The target was the toluene-4-monooxygenase system hydroxylase component subunit gamma, from Gammaproteobacteria.

Target sequence: MSAFPVHAAFEKDFLVQLVVVDLNDSMDQVAEKVAYHCVNRRVAPREGVMRVRKHRSTELFPRDMTIAESGLNPTEVIDVVFEE

Starting nanobody (VHH), numbered sequentially along the chain: AVQLQASGGGFVQPGGSLRLSCAASGFTSGIRSRGWFRQAPGKEREFVSAIFEEIGFTYYADSVKGRFTISRDNSKNTVYLQMNSLRAEDTATYYCAAVRVYLDDDGRFDIERYWGQGTQVTVSS

Here is the predicted structure of the unmutated complex.
Amino acid sequence: MSAFPVHAAFEKDFLVQLVVVDLNDSMDQVAEKVAYHCVNRRVAPREGVMRVRKHRSTELFPRDMTIAESGLNPTEVIDVVFEE
Amino acid sequence: AVQLQASGGGFVQPGGSLRLSCAASGFTSGIRSRGWFRQAPGKEREFVSAIFEEIGFTYYADSVKGRFTISRDNSKNTVYLQMNSLRAEDTATYYCAAVRVYLDDDGRFDIERYWGQGTQVTVSS
């Protein structure tokens, strides 16, 4: 619906890519979109739940929070990390 | 480091136009995006517009779509914000920002965000 560009870093690779998500995406959906662009699929299923945070933040966004609810701005840098 | 110099602010009547400039200097390789934020007195800083350097993708806040245009010069040293049809609510200090990816001393990619000095835009009815 509404394109929302972020800079995304996937865990262990620390690669930074432009990923376009949607304001209505939940953080689970954001994580899946980032993983699609960055990823070795073999690793993701074994390591459990992917979570989203602002780059290097100690706090993870709730999984069901949308981009619109998050307070993120376009061009923000986010991390996708595995929980645990 | 990257230095960002914003300029082009001023006083303008409603319906007028201004063009802001953001010049980058220093270690500018690795800049992935540049954009504009603004902050009115007593309000939180808000996103205005950005350009993503590698593919030239542009993005606008809903409040400025159709009125503002972000672009960059051929050298990619300077990003512009053309602001048309200005309104009183556009009054703010406008800040240029950049996101840069670099290799740290350990050979790993990392990311930094840089902010320029503000330039004042005042639209008076």
């Amino acid at each position: 619906m509404s394109a929302f560009p972020v800079h995304a870093a996937f865990e262990k690779d620390f690669l930074v890519q432009l990923v376009v998500v949607d304001l209505n995406d939940s953080m689970d959906q954001v994580a899946e979109k980032v993983a699609y662009h960055c990823v070795n699929r073999r690793v993701a299923p074994r390591e459990g739940v992917m979570r989203v945070r602002k780059h290097r933040s100690t706090e993870l966004f709730p999984r069901d929070m949308t981009i619109a609810e998050s307070g993120l701005n376009p061009t923000e840098v986010i991390d996708v990390v595995f929980e645990e | 480091a990257v230095q960002l110099q914003a300029s082009g602010g001023g006083f303008v009547q409603p319906g007028g136009s201004l063009r802001l400039s953001c010049a980058a200097s220093g270690f500018t390789s690795g800049i992935r995006s540049r954009g504009w934020f603004r902050q009115a007195p007593g309000k939180e800083r808000e996103f205005v517009s950005a350009i993503f350097e590698e593919i030239g993708f542009t993005y606008y806040a809903d409040s400025v779509k159709g009125r503002f245009t972000i672009s960059r010069d051929n050298s990619k040293n300077t990003v512009y914000l053309q602001m048309n049809s200005l309104r009183a609510e556009d009054t703010a200090t406008y800040y240029c920002a950049a996101v840069r990816v670099y290799l740290d001393d350990d050979g790993r990619f990392d990311i930094e965000r840089y902010w320029g000095q503000g330039t004042q835009v005042t639209v008076s009815s």

All structures and binding outcomes described here were computed predictions, and none was measured experimentally.

## Variant 1: positions 32 and 57

Combining p.Arg32Thr in CDR1 with p.Phe57Tyr in CDR2 left predicted binding essentially unchanged from the starting design, which remained the baseline. Binder Arg32 had formed a hydrogen bond to the backbone of target Val16, whereas Thr32 rested against target His7. Binder Tyr57 kept the phenylalanine's contact with target Pro5 and also reached target Leu18 and Val20. Elsewhere, binder Ile111 met target His55. The added packing may have offset the lost hydrogen bond, although the two edits were not separated.

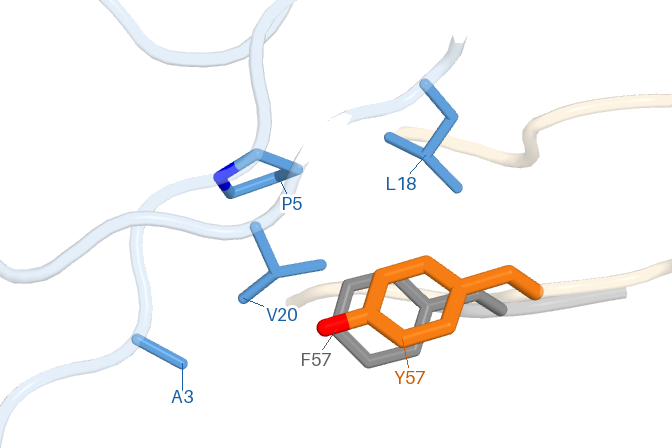
The p.Phe57Tyr edit, with the old side chain in gray, the new one in orange, and target Ala3, Pro5, Leu18 and Val20 in blue. Each close-up shows one of several predicted models, with close polar atoms joined by dashes; the description keeps to bonds found in a majority of the models.

## Variant 2: position 55

The CDR2 edit p.Ile55Met made no appreciable difference to computed binding and was not kept. Binder Ile55 had lain against target Leu18, but the longer, more flexible methionine found no stable partner. Binder Ile111 again picked up target His55. The contact between position 55 and target Leu18 therefore seemed dispensable, at least with methionine in place.

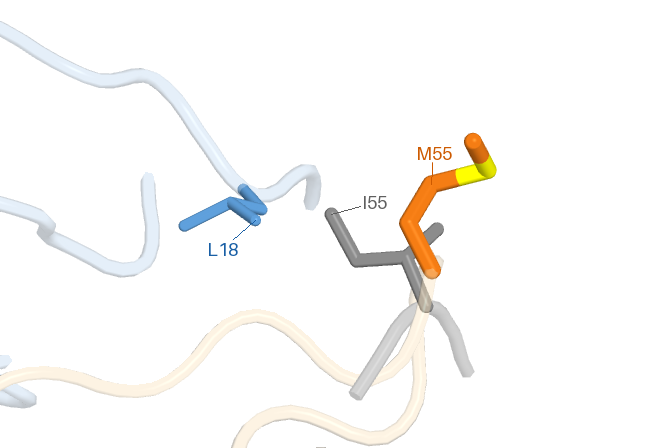
The p.Ile55Met edit beside target Leu18.

## Variant 3: positions 99, 110 and 111

Three CDR3 edits, p.Val99His, p.Asp110Tyr and p.Ile111Trp, produced a large predicted loss and were discarded. In the baseline, binder Val99 touched target His7, and binder Ile111 lay against target Val16 and Val77. Binder Asp110 formed a hydrogen bond with target His55 and a salt bridge with target Arg56.

The variant could not be placed reliably on the target, so its new contacts were unknown. All three side chains had grown, which made crowding a plausible cause, but no single edit could be blamed.

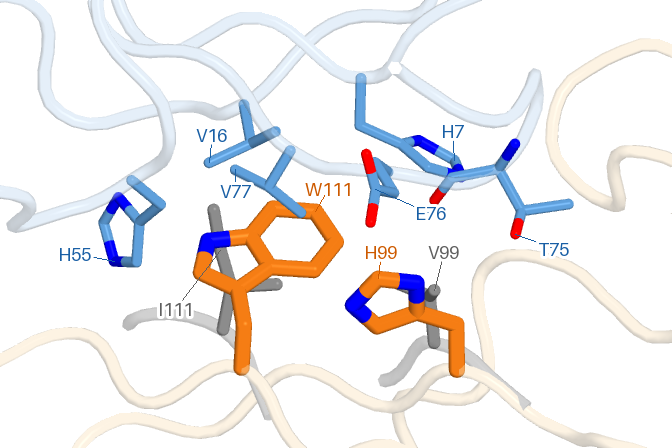
The p.Ile111Trp and p.Val99His edits with target His7, Val16, His55, Thr75, Glu76 and Val77.

## Variant 4: position 52

With p.Phe52Leu in CDR2, predicted binding was reduced, and the baseline kept its phenylalanine. That ring had spanned target Pro5, His7, Leu18 and Thr75, of which leucine reached only Leu18. Neighbouring contacts also suffered. Binder Phe57 lost target Pro5, and binder Tyr59 lost both its packing against target Pro74 and its hydrogen bond to the backbone of target Ala3.

New contacts from binder Ile111 to target His7 and His55 did not compensate. Because leucine is also hydrophobic, the result suggested that the broad, flat ring mattered, both for covering this patch and for seating the adjacent aromatic residues.

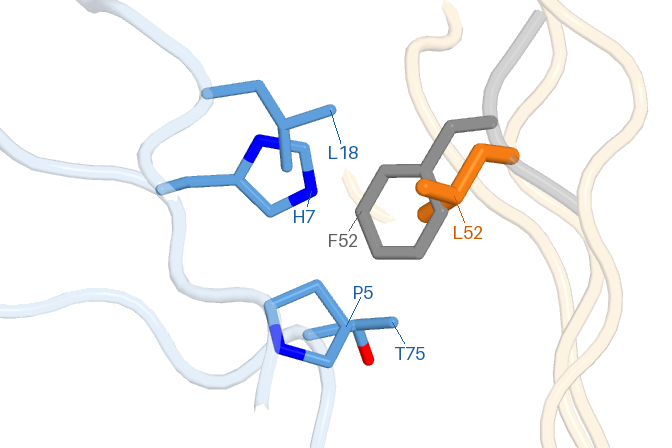
The p.Phe52Leu edit among target Pro5, His7, Leu18 and Thr75.

## Variant 5: positions 57, 59 and 99

When p.Phe57His and p.Tyr59Arg in CDR2 were combined with p.Val99Lys in CDR3, computed binding went down sharply, and the baseline stood. Binder Phe57 had contacted target Pro5, while binder Tyr59 had covered target Ala3, Pro5 and Pro74 and bonded to the Ala3 backbone. Binder Val99 had rested on target His7.

No dependable binding geometry emerged for the variant. Polar and charged side chains were probably poor substitutes at sites dominated by packing, particularly against prolines, which pair well with aromatic faces. The share of each edit was unresolved.

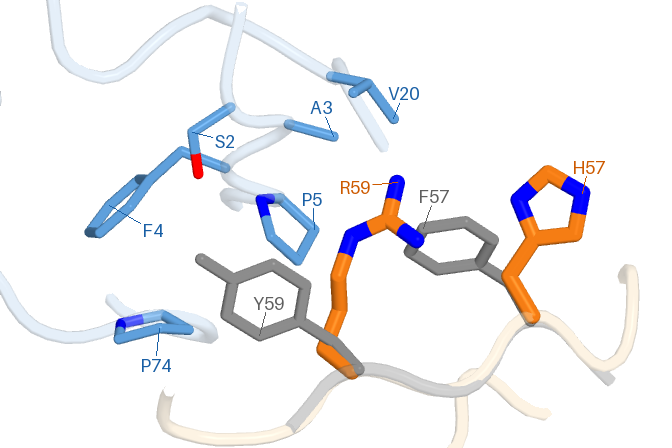
The p.Tyr59Arg and p.Phe57His edits, laid onto the baseline pose, with target Ser2, Ala3, Phe4, Pro5, Val20 and Pro74.

## Variant 6: position 32

The single CDR1 edit p.Arg32Leu improved predicted binding, and this variant became the baseline. Leucine gave up the arginine's hydrogen bond to the backbone of target Val16 and instead packed against target His7 and Val16. Binder Ile111 gained a contact with target His55, while binder Val101 largely withdrew from target Val16.

A medium-sized hydrophobic side chain appeared to suit this surface better than a long, charged one. Threonine in variant 1 had reached only target His7, so covering Val16 as well may have been the advantage, though that variant had also carried a second edit.

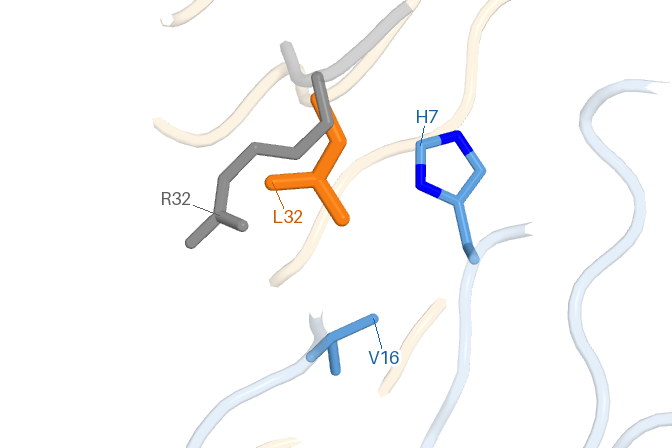
The p.Arg32Leu edit with target His7 and Val16.

## Variant 7: positions 33, 57 and 113

The edits p.Ser33Ile, p.Phe57Thr and p.Arg113Glu, one in each CDR, greatly reduced predicted binding and were dropped. Binder Ser33 had formed a hydrogen bond with target His7, and binder Phe57 had lain on target Pro5. Binder Arg113 had bonded to both the backbone and the side chain of target Thr75.

The new complex was too uncertain for contacts to be assigned. Isoleucine lacks serine's hydroxyl, threonine lacks a ring, and glutamate cannot replace arginine as a hydrogen bond donor. Any of these changes could have contributed.

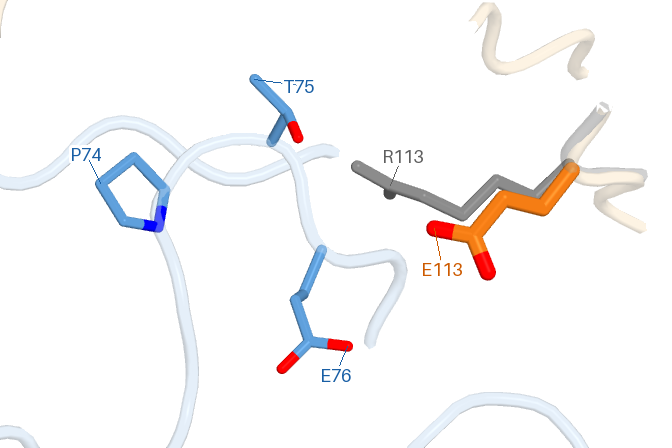
The p.Arg113Glu edit, superimposed on the baseline pose, with target Pro74, Thr75 and Glu76.

## Variant 8: positions 108, 110 and 111

Together, p.Arg108Ser, p.Asp110Phe and p.Ile111Ala in CDR3 gave a predicted gain, and all three entered the baseline. Binder Arg108 had lacked a steady partner, and Ser108 only grazed target Arg56. Binder Phe110 packed against target Arg56, replacing the aspartate's salt bridge to that residue and its hydrogen bond to target His55.

Binder Ile111 had packed against target Val16, His55 and Val77. Alanine kept the Val77 contact and bonded to His55 through its own backbone, while the backbone of binder Phe109 gained a hydrogen bond to target Arg56. A smaller residue at 111 may have let the loop's main chain approach the target, and an aromatic ring can pair favorably with arginine. This variant alone could not apportion the credit.

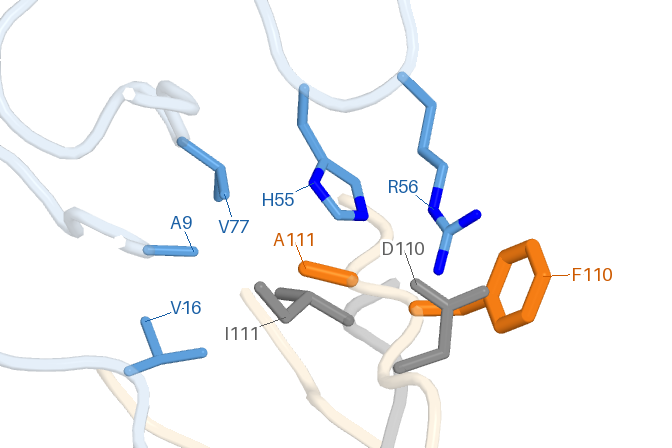
The p.Ile111Ala and p.Asp110Phe edits with target Ala9, Val16, His55, Arg56 and Val77.

## Variant 9: positions 33 and 99

Pairing p.Ser33Ile in CDR1 with p.Val99Tyr in CDR3 sent computed binding down steeply, so neither was retained. Both original binder residues had engaged target His7, Ser33 through a hydrogen bond and Val99 through packing. The variant had no trustworthy placement. Loss of the hydroxyl, extra bulk around the histidine, or both could have been responsible.

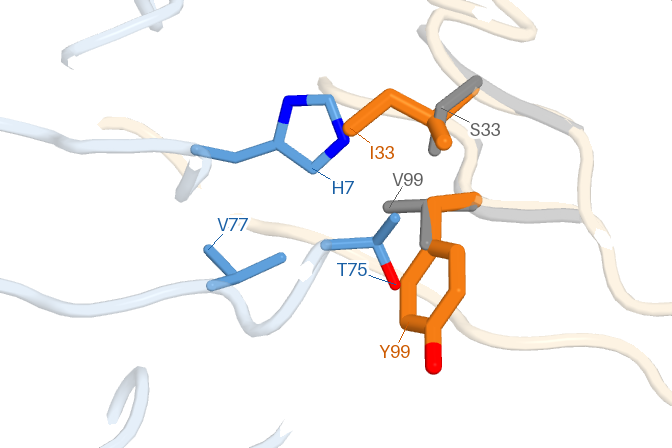
The p.Val99Tyr and p.Ser33Ile edits, laid onto the baseline pose, with target His7, Thr75 and Val77.

## Variant 10: positions 33 and 59

The variant carrying p.Ser33Thr in CDR1 and p.Tyr59Ser in CDR2 showed a large predicted loss and was set aside. Binder Thr33 preserved the hydrogen bond to target His7 and added packing against target Thr75, although binder Val99 lost its contact with that histidine. Binder Ser59 still touched target Pro5, but it no longer covered target Ala3 and Pro74 or bonded to the Ala3 backbone. Removal of the tyrosine ring offered a ready explanation, but a cost from threonine's extra methyl group could not be excluded.

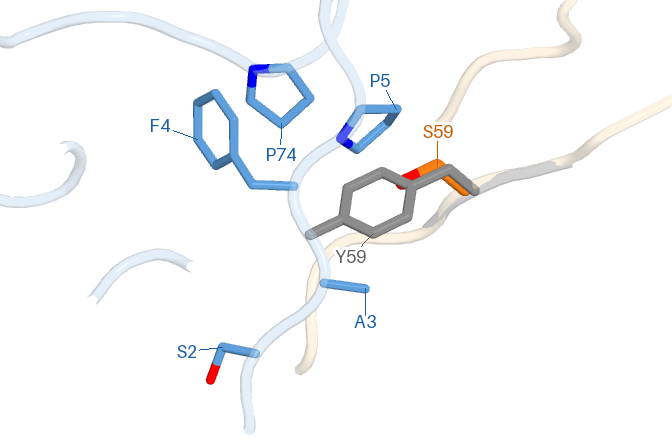
The p.Tyr59Ser edit with target Ser2, Ala3, Phe4, Pro5 and Pro74.

## Variant 11: positions 32, 33 and 110

After p.Leu32Asn and p.Ser33Glu in CDR1 and p.Phe110Gln in CDR3, predicted binding was severely reduced, and the baseline was retained. Binder Leu32 had covered target His7 and Val16, binder Ser33 had bonded to target His7, and binder Phe110 had lain against target Arg56. The prediction gave no reliable arrangement for their replacements. Making two packing residues polar while placing a larger, charged group at 33 probably disrupted the fit, though the effects were not separable.

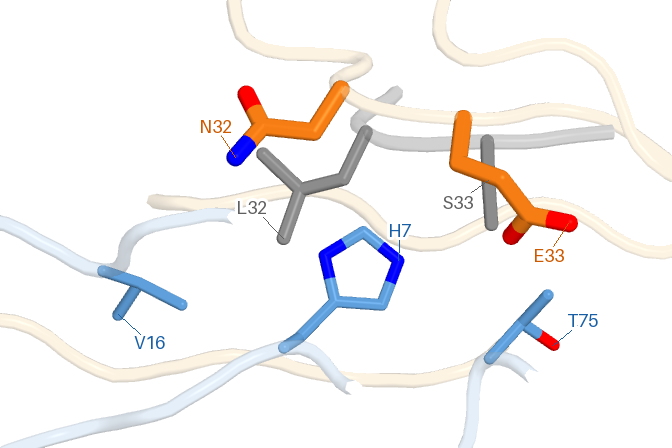
The p.Ser33Glu and p.Leu32Asn edits with target His7, Val16 and Thr75.

## Variant 12: positions 101 and 109

With p.Val101Ala and p.Phe109Leu in CDR3, computed binding went up, and both edits were carried forward. Binder Val101 had only brushed target Val16, whereas Ala101 packed against it. Binder Phe109 had contacted target Ala9 and Val16. Leu109 gave up Ala9 but lay along target Phe14, Leu15 and Val16, and it kept the backbone hydrogen bond to target Arg56. The two smaller side chains may jointly have allowed CDR3 to settle against this hydrophobic target loop.

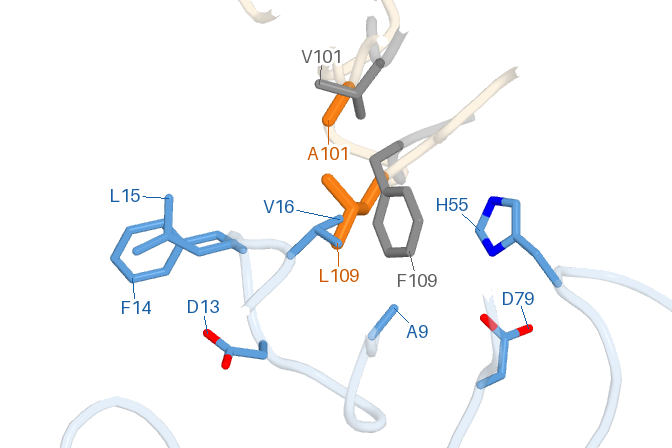
The p.Phe109Leu and p.Val101Ala edits with target residues including Ala9, Phe14, Leu15 and Val16.

## Variant 13: position 110

The CDR3 edit p.Phe110Arg left predicted binding about the same and was not adopted. Like phenylalanine, binder Arg110 packed against target Arg56, but it brought two positive charges close together. Binder Leu109 also lost its backbone hydrogen bond to that target residue. The contacts did not explain why these changes had no clear cost, although arginine side chains can stack despite their like charges.

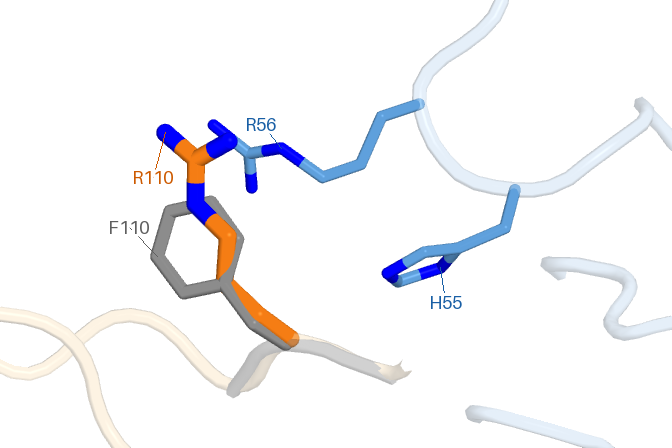
The p.Phe110Arg edit beside target His55 and Arg56.

## Variant 14: positions 55 and 111

Introducing p.Ile55Gly in CDR2 with p.Ala111Ile in CDR3 caused a large predicted loss, and the baseline did not change. Binder Ile55 had been making only marginal contact with target Leu18, and glycine had no stable partner. The restored binder Ile111 packed against target Val16, His55 and Val77 but lacked the backbone hydrogen bond that Ala111 had made to His55. In addition, binder Ala101 lost target Val16, and binder Leu109 lost target Phe14. A displaced CDR3, a more flexible CDR2, or both might have accounted for the result.

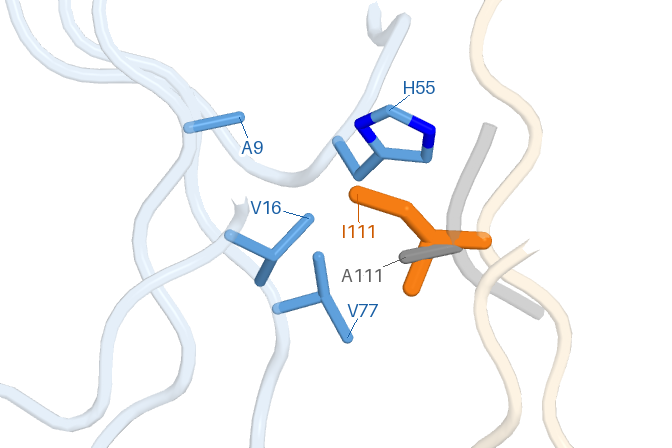
The p.Ala111Ile edit with target Ala9, Val16, His55 and Val77.

## Variant 15: position 111

On its own, p.Ala111Ile reduced predicted binding, so alanine stayed in the baseline. Isoleucine again added packing against target Val16 and His55 at the expense of the backbone hydrogen bond to His55. Binder Ala101 lost target Val16, and binder Leu109 lost target Phe14 and Leu15. The branched side chain seemed to gain local contacts while holding the rest of the loop away.

The loss was smaller than in variant 14, implying that glycine at 55 had added a cost there. Since methionine had been tolerated without a target contact, that cost more likely reflected loop conformation than lost packing.

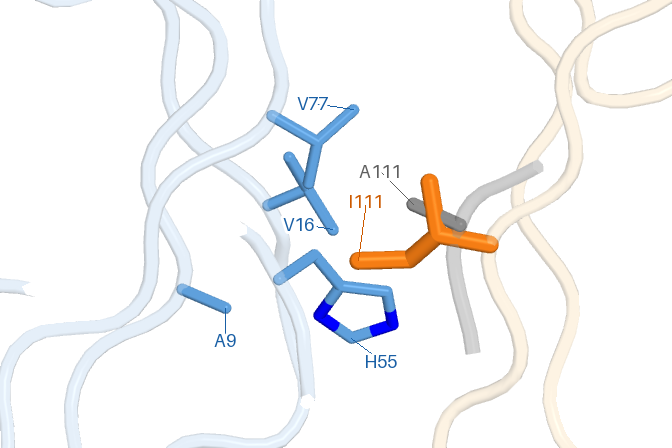
The isolated p.Ala111Ile edit with target Ala9, Val16, His55 and Val77.

## Variant 16: position 59

Following p.Tyr59Phe in CDR2, computed binding was effectively unchanged, and tyrosine was kept. Binder Phe59 retained the packing against target Ala3, Pro5 and Pro74 but could not form the hydrogen bond to the Ala3 backbone. The ring thus appeared to matter more than the hydroxyl, consistent with the losses in the combined variants that placed arginine or serine here.

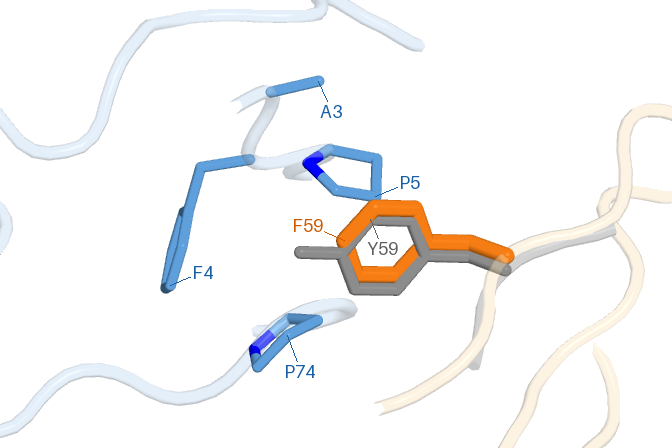
The p.Tyr59Phe edit with target Ala3, Phe4, Pro5 and Pro74.

## Final design

Variant 12 was the best design overall, with a confidently modelled interface and a large predicted gain over the start. It carried p.Arg32Leu, p.Val101Ala, p.Arg108Ser, p.Phe109Leu, p.Asp110Phe and p.Ile111Ala.

Final sequence: AVQLQASGGGFVQPGGSLRLSCAASGFTSGILSRGWFRQAPGKEREFVSAIFEEIGFTYYADSVKGRFTISRDNSKNTVYLQMNSLRAEDTATYYCAAVRAYLDDDGSLFAERYWGQGTQVTVSS

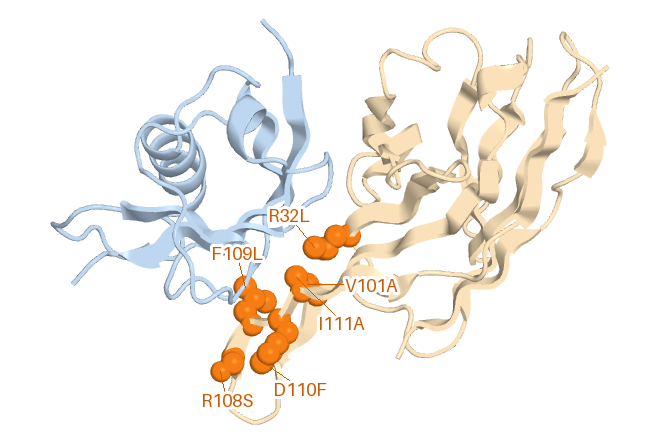
The whole final complex, with the target in pale blue, the binder in pale orange, and the side chains that differ from the start as orange spheres.

## What the predictions favored

In CDR2, the predictions favored aromatic rings over the target surface around Pro5, Leu18 and Pro74. Binder position 52 preferred phenylalanine to leucine, 59 accepted tyrosine or phenylalanine, and 57 appeared to accept either too. Position 55 tolerated methionine, but glycine appeared unfavorable.

Around target His7, the favored binder residues were a hydrophobic Leu32, a small hydrogen-bonding Ser33 and a compact Val99, with binder Arg113 bonding to target Thr75. Every variant that altered 33, 99 or 113 showed a large predicted loss, although none was edited alone.

In CDR3, the predictions favored modest nonpolar side chains that seemed to let the loop lie close to the target. These were binder Ala101 and Leu109 against the target loop from Phe14 to Val16, and binder Ala111 against target Val77, supported by backbone hydrogen bonds to target His55 and Arg56. Position 110 needed no salt bridge and accepted phenylalanine or arginine against target Arg56. The changes to avoid, on these predictions, were removing the CDR2 rings, adding bulk or charge at 33 and 99, and placing a large side chain at 111.